# Changing a nanobody against a tRNA-binding domain

The starting design was a 115-residue nanobody that had no reliably predicted position on its target, the tRNA-binding domain of the phenylalanine--tRNA ligase beta subunit from Thermus thermophilus. Nothing was tested at the bench: all structures and effects on binding were predicted by a model.

Target sequence: FPIPRGVVFARVLEAHPIPGTRLKRLVLDAGRTVEVVSGAENARKGIGVALALPGTELPGLGQKVGERVIQGVRSFGMALSPRELGVGEYGGGLLEFPEDALPPGTPLS

Starting nanobody: QLQLVESGGGLVQAGGSMRLSCAASRNIRLYTMGWHRQAPGKQRELVAKIDGSSTNYADSVKGRFTISRDNTKNTVYLQMNSLKVEDTAVYYCAAGLGSYGLSYWGQGTQVTVSS

Structure prediction before any mutation:
Amino acid sequence: FPIPRGVVFARVLEAHPIPGTRLKRLVLDAGRTVEVVSGAENARKGIGVALALPGTELPGLGQKVGERVIQGVRSFGMALSPRELGVGEYGGGLLEFPEDALPPGTPLS
Amino acid sequence: QLQLVESGGGLVQAGGSMRLSCAASRNIRLYTMGWHRQAPGKQRELVAKIDGSSTNYADSVKGRFTISRDNTKNTVYLQMNSLKVEDTAVYYCAAGLGSYGLSYWGQGTQVTVSS
Repeated sequence: FPIPRGVVFARVLEAHPIPGTRLKRLVLDAGRTVEVVSGAENARKGIGVALALPGTELPGLGQKVGERVIQGVRSFGMALSPRELGVGEYGGGLLEFPEDALPPGTPLS
Repeated sequence: QLQLVESGGGLVQAGGSMRLSCAASRNIRLYTMGWHRQAPGKQRELVAKIDGSSTNYADSVKGRFTISRDNTKNTVYLQMNSLKVEDTAVYYCAAGLGSYGLSYWGQGTQVTVSS
């Protein structure tokens, strides 16, 4: 499965519930600090994730990944499920890596 | 913006079958797609959803309703068999990106089941 350009390894440094929602604001180390919004149940401090940076084209999304405001919180990209990454059928939660699997910011493509 | 247009509703006798369609204006491969319904005087309820190849159904429709999708046509279907008067409602197509909690809704199609 070819991984889209613009997808990098990131570590979840912090996960903060967004009041009044089921979403979290994640603070990620992707070689630099990046914040994203995620509704995934397994989004939590201490995991590695696949992060699509703004401008990334995900097959089957119908638009580029972008900088968005979601429930009043600015999100700079998208933490990905296996389905969104193209490596599986599961779309209900994030693809998890050990937090030390790769250096932060390492391209996965 | 993702736009959803439902079709296929109408009048049907109890015990009959009906198929609803939902046409999407963009590729829906990564979206969770679903059908909800709202009967008069009741809250909107989830009927069925499909997330990739995984499906979930409300208990009240299990074994009678089948959700499916055709990503090449950007279309989602609800096959409704063994219809009951209690299935009378406006049926709404919905789409979402689960990780963001984003959702898009169609305008609805009326299904009326007569005895």

Residues are numbered sequentially along each chain, not by an antibody scheme, and CDR1, CDR2 and CDR3 are the nanobody's variable loops. Each mutant was made from, and compared with, the best design so far, called the baseline.

## 1. R29->F and L30->Q

With these two CDR1 changes, the mutant ranked worse than the starting design. An aromatic ring replaced a positive charge, and a polar amide replaced a hydrophobic side chain. Neither design could be placed reliably on the target, so contacts offered no explanation.

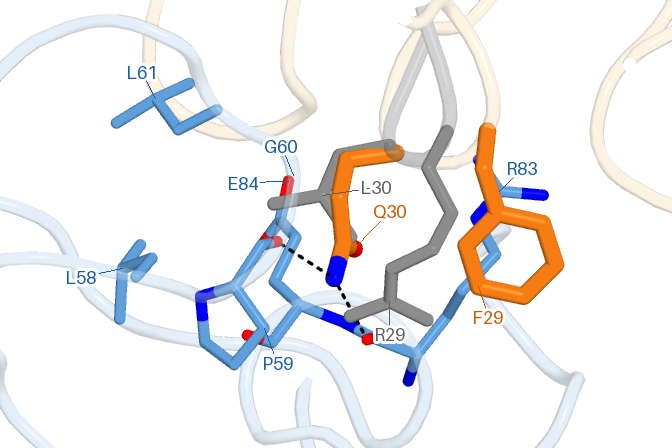
R29->F and L30->Q near target G60, L61, R83 and E84, with old side chains in gray, new ones in orange and target residues in blue. Throughout, dashed lines are the polar contacts of just the one model drawn; some don't hold up in repeat predictions, and the text doesn't count them.

## 2. R29->L

Leucine at binder position 29 left the ranking about level. This mutant could be placed, with its L29 lying against target G60 and their backbones hydrogen-bonded. Such a bond does not require a leucine side chain, and the change was not kept.

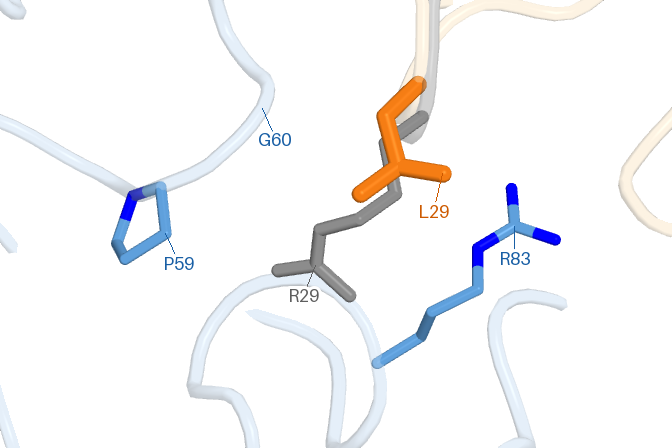
R29->L beside target P59, G60 and R83.

## 3. S99->K

Putting lysine at position 99 of CDR3 made the design rank worse. A long, positively charged side chain replaced a small polar one, but without a trustworthy placement for either version, the cause remained unclear.

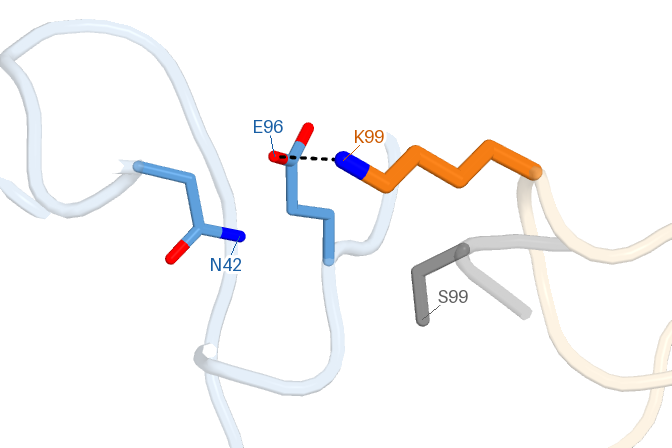
S99->K near target N42 and E96, with the old binder overlaid on the new pose.

## 4. G98->P

The mutant with proline at CDR3 position 98 ranked better and became the baseline. It had a defined position, in which the backbone of binder P98 hydrogen-bonded to that of target G39. Glycine is very flexible and proline is constrained by its ring, so the change may have held the loop in a shape suited to the target.

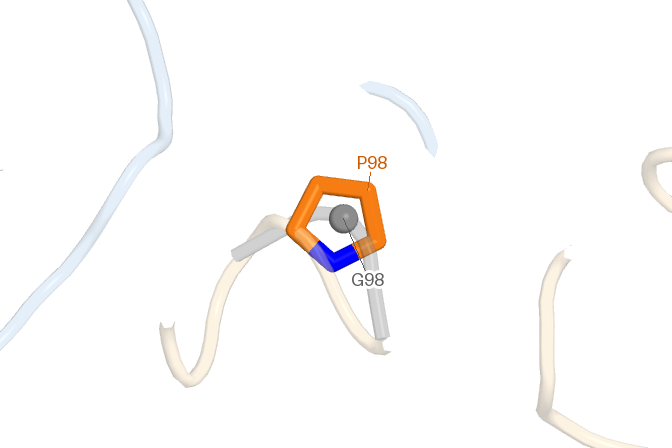
G98->P, with no target residue near enough to be drawn.

## 5. Y31->D and G52->E

These changes in CDR1 and CDR2 ranked far worse. Binder Y31 had rested against target L61 and hydrogen-bonded to its backbone and to target Q63, while binder G52 had only grazed target R83. The mutant could no longer be placed reliably. Losing the tyrosine was a plausible cause, though neither change was tested alone.

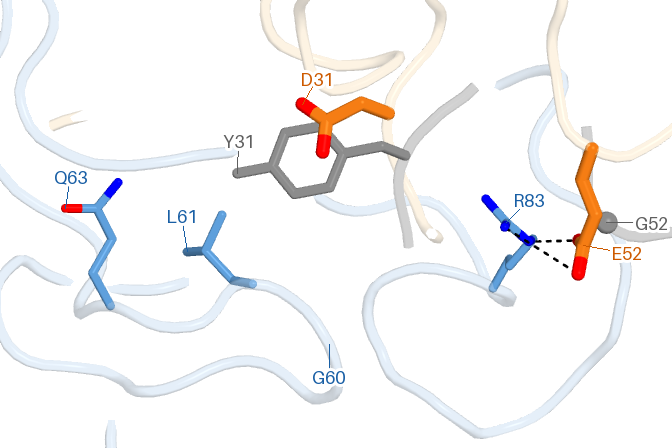
Y31->D and G52->E with target G60, L61, Q63 and R83.

## 6. Y104->S

Serine at CDR3 position 104 made little difference to the ranking and was not adopted. The tyrosine had only brushed target Q63 and R68, and serine made no lasting contact. Elsewhere, binder D51 gained a hydrogen bond to the backbone of target G92, and binder Y100 met target G77. The ring seemed dispensable in this baseline.

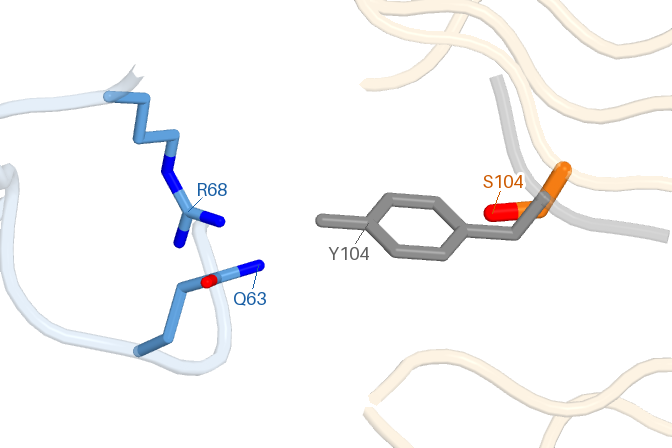
Y104->S near target Q63 and R68.

## 7. G52->D

Aspartate at CDR2 position 52 ranked worse. Where glycine had scarcely reached target R83, aspartate lay against it and formed a salt bridge. However, binder D51 lost its own bridge to that arginine. Binder R29 gained a backbone hydrogen bond to it but also brought a like charge close. The new salt bridge thus appeared to replace an existing one, possibly with added repulsion.

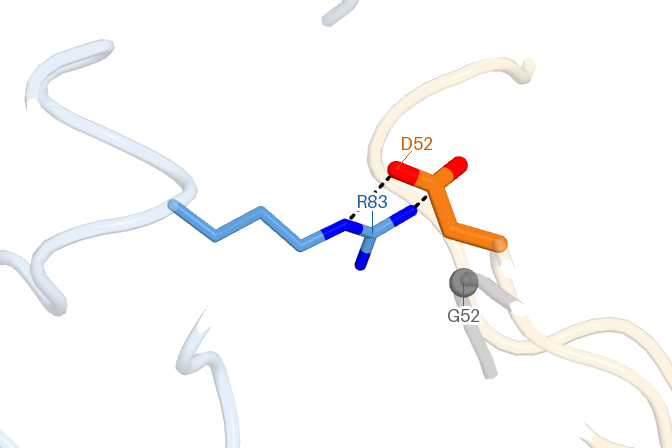
G52->D beside target R83.

## 8. S99->H and Y100->R

This CDR3 pair ranked worse than the baseline. Binder S99 had hydrogen-bonded to target S38 and E84. Histidine kept the E84 bond, touched both residues and made a backbone bond with target G39, while binder P98 lost its own.

Binder Y100 had contacted target R68 and M78 and bonded to the G66 backbone. Arginine instead lay against target I70 and M78, bonding to S75 and the G77 backbone. These exchanges did not clearly explain the decline or single out either change.

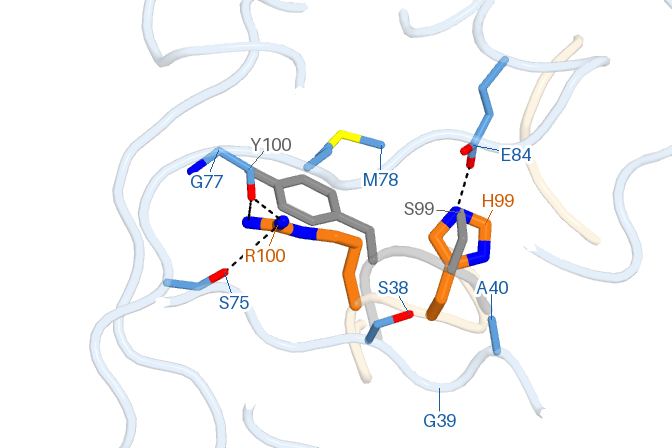
S99->H and Y100->R among target S38, G39, S75, G77, M78 and E84.

## 9. Y104->D

With aspartate at binder position 104, the ranking was essentially unchanged, and the baseline stayed. An acid might have paired with target R68, which the tyrosine had skimmed, but it found no steady partner. Binder P98 and S99 gained hydrogen bonds, while binder N27 and L30 lost their packing against target G60 and E84, respectively. These shifts may have cancelled out.

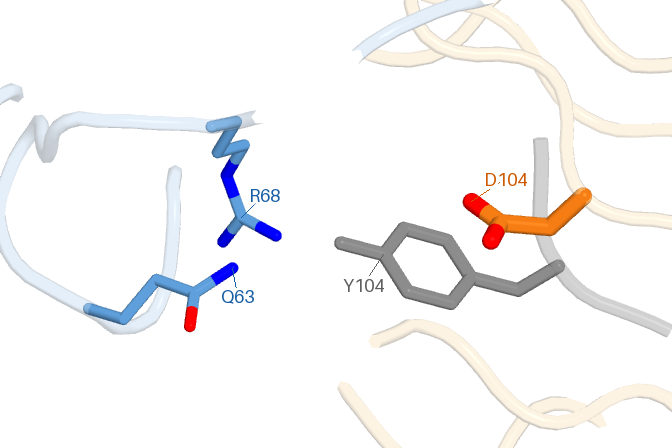
Y104->D near target Q63 and R68.

## 10. T32->V and S99->L

Together these changes ranked better, and both were carried forward. In CDR1, T32 had marginal contact with target R83, and valine had no steady contact. Binder L99 gave up serine's hydrogen bond to target E84, settled against target A40, G92 and G93, and took over the backbone bond to target G39 from binder P98. Binder Y100 also shifted from target G66 and R68 to V37.

Alanine and glycine leave surface open for a leucine to cover, which could explain the gain, although valine's share could not be separated.

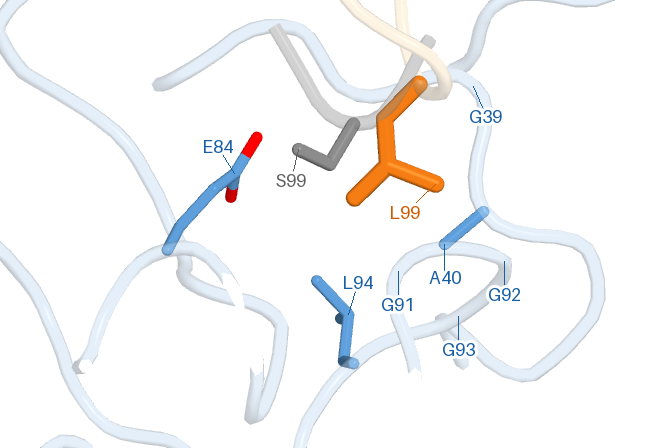
S99->L among target G39, A40, E84, G92 and G93.

## 11. L30->T and L99->Y

Replacing both binder leucines gave a mutant that ranked far worse. Binder L30 had touched target G60, L61, R83 and E84, and binder L99 had covered the patch around target G92. Afterwards, no dependable placement remained. Threonine may have been too short and polar, or tyrosine too bulky, or both.

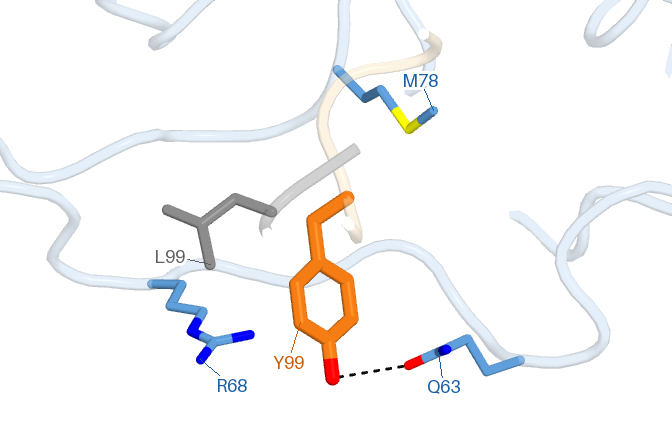
L99->Y near target Q63, R68 and M78, with the old binder overlaid on the new pose.

## 12. Y100->S

Serine at CDR3 position 100 ranked slightly better and joined the baseline. Tyrosine had pressed against target V37 and I70 and bonded to the V37 backbone, whereas serine only skimmed target V37, G39, I70 and M78. Meanwhile, binder L102 came to rest against target R68 and I70. Removing the ring perhaps let this part of the loop settle closer.

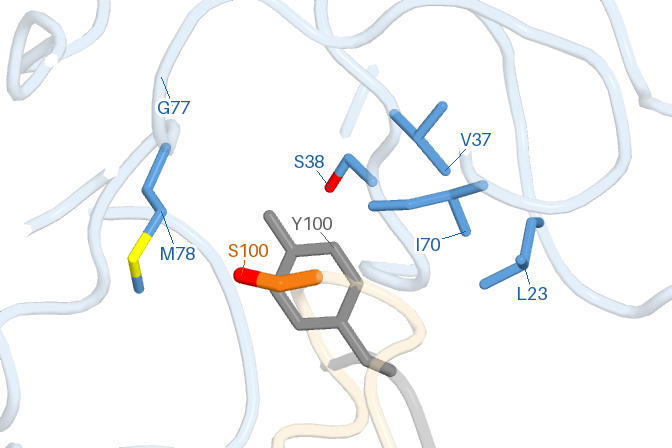
Y100->S near target V37, I70 and M78.

## 13. G96->S and L102->I

The design ranked better with these two CDR3 changes, and both were retained. Binder position 96 made no persistent target contact before or after, and isoleucine touched target R68 and I70 as leucine had. Binder Y104 gained a hydrogen bond to target R68. Both new residues restrict the backbone more than those they replaced, so loop shape may have mattered, but neither could be credited alone.

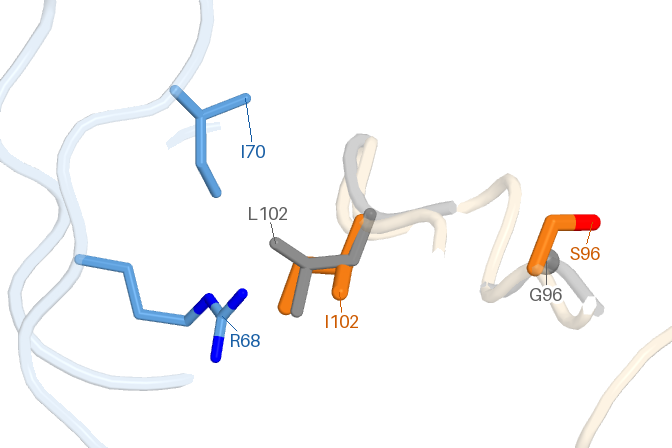
G96->S and L102->I with target R68 and I70.

## 14. G101->L

A far worse ranking followed from leucine at CDR3 position 101. Glycine had lightly touched target L23 and I70, and leucine made firmer contact with L23. Despite gains elsewhere, binder R29 lost its packing and backbone bond with target G60, and binder L99 lost target G92. The added bulk probably shifted the nanobody, or the loop needed glycine's flexibility.

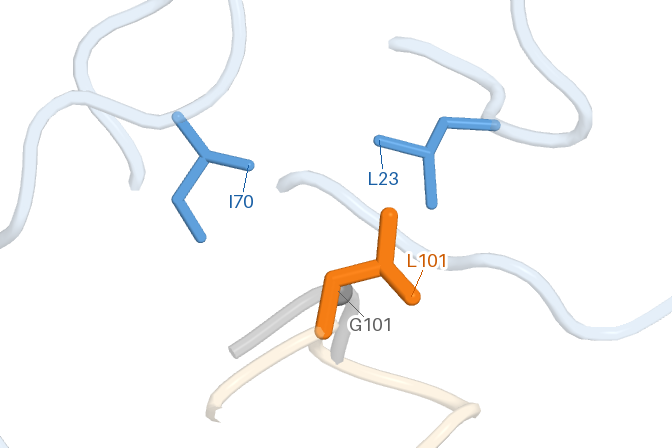
G101->L beside target L23 and I70.

## 15. L30->Y

Tyrosine at CDR1 position 30 ranked far worse. It kept leucine's contacts with target G60, L61 and E84 and added a hydrogen bond to the E84 backbone, but no longer lay against R83. Binder N27 and R29 lost their hold on target G60, while binder Q1 and Y104 gained contacts with target Q63. The larger ring seemed to unseat its CDR1 neighbours.

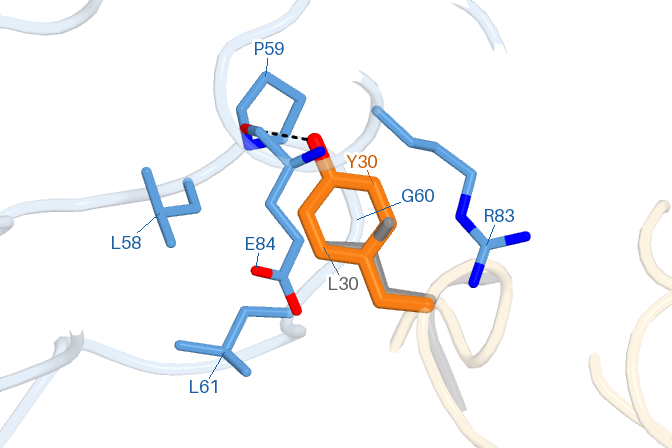
L30->Y among target G60, L61, R83 and E84.

## The final design and what the target wants

The best design was mutant 13, carrying T32->V, G96->S, G98->P, S99->L, Y100->S and L102->I. It ranked far better than the start, and its interface was predicted with moderate confidence.

Final nanobody: QLQLVESGGGLVQAGGSMRLSCAASRNIRLYVMGWHRQAPGKQRELVAKIDGSSTNYADSVKGRFTISRDNTKNTVYLQMNSLKVEDTAVYYCAASLPLSGISYWGQGTQVTVSS

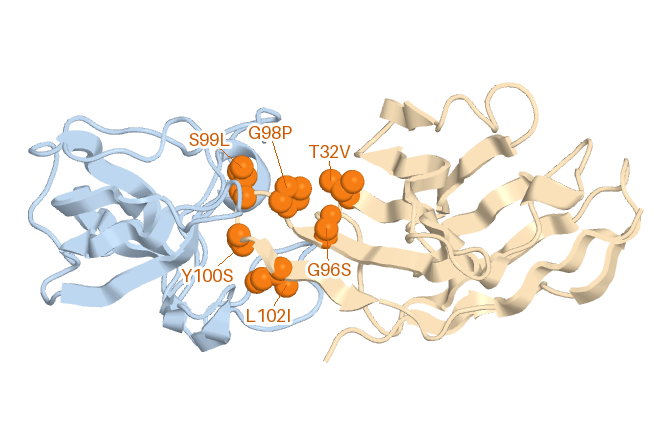
The whole final complex, with the target in pale blue, the binder in pale orange and side chains that differ from the start as orange spheres.

The predictions favored backbone hydrogen bonds to the target's glycine-containing loops, supported by medium-sized hydrophobic side chains. In CDR1, R26, N27, R29, L30 and Y31 lined the target loop from P59 to Q63. Binder L30 also reached target R83 and E84, and every mutant replacing it ranked worse. Binder Y31 supplied both packing and hydrogen bonds, while position 29 tolerated leucine. In CDR2, a single acid, D51, paired with target R83.

In CDR3, the predictions favored proline at 98, glycine at 101 and, slightly, serine at 100. Aliphatic side chains did the packing: binder L97 against target L61, binder L99 against target A40, G92 and G93, and binder I102 against target R68 and I70. Binder Y104 ended up bonded to target Q63 and R68, though it had been replaceable earlier.

The predictions argued against a second acid at binder position 52, tyrosine at 30, bulk at 101 and lysine at 99. Histidine or tyrosine at 99 and aspartate at 31 were also suspect, but appeared only in paired changes. More generally, they disfavored new contacts that came at the expense of the hold on target G60 and R83.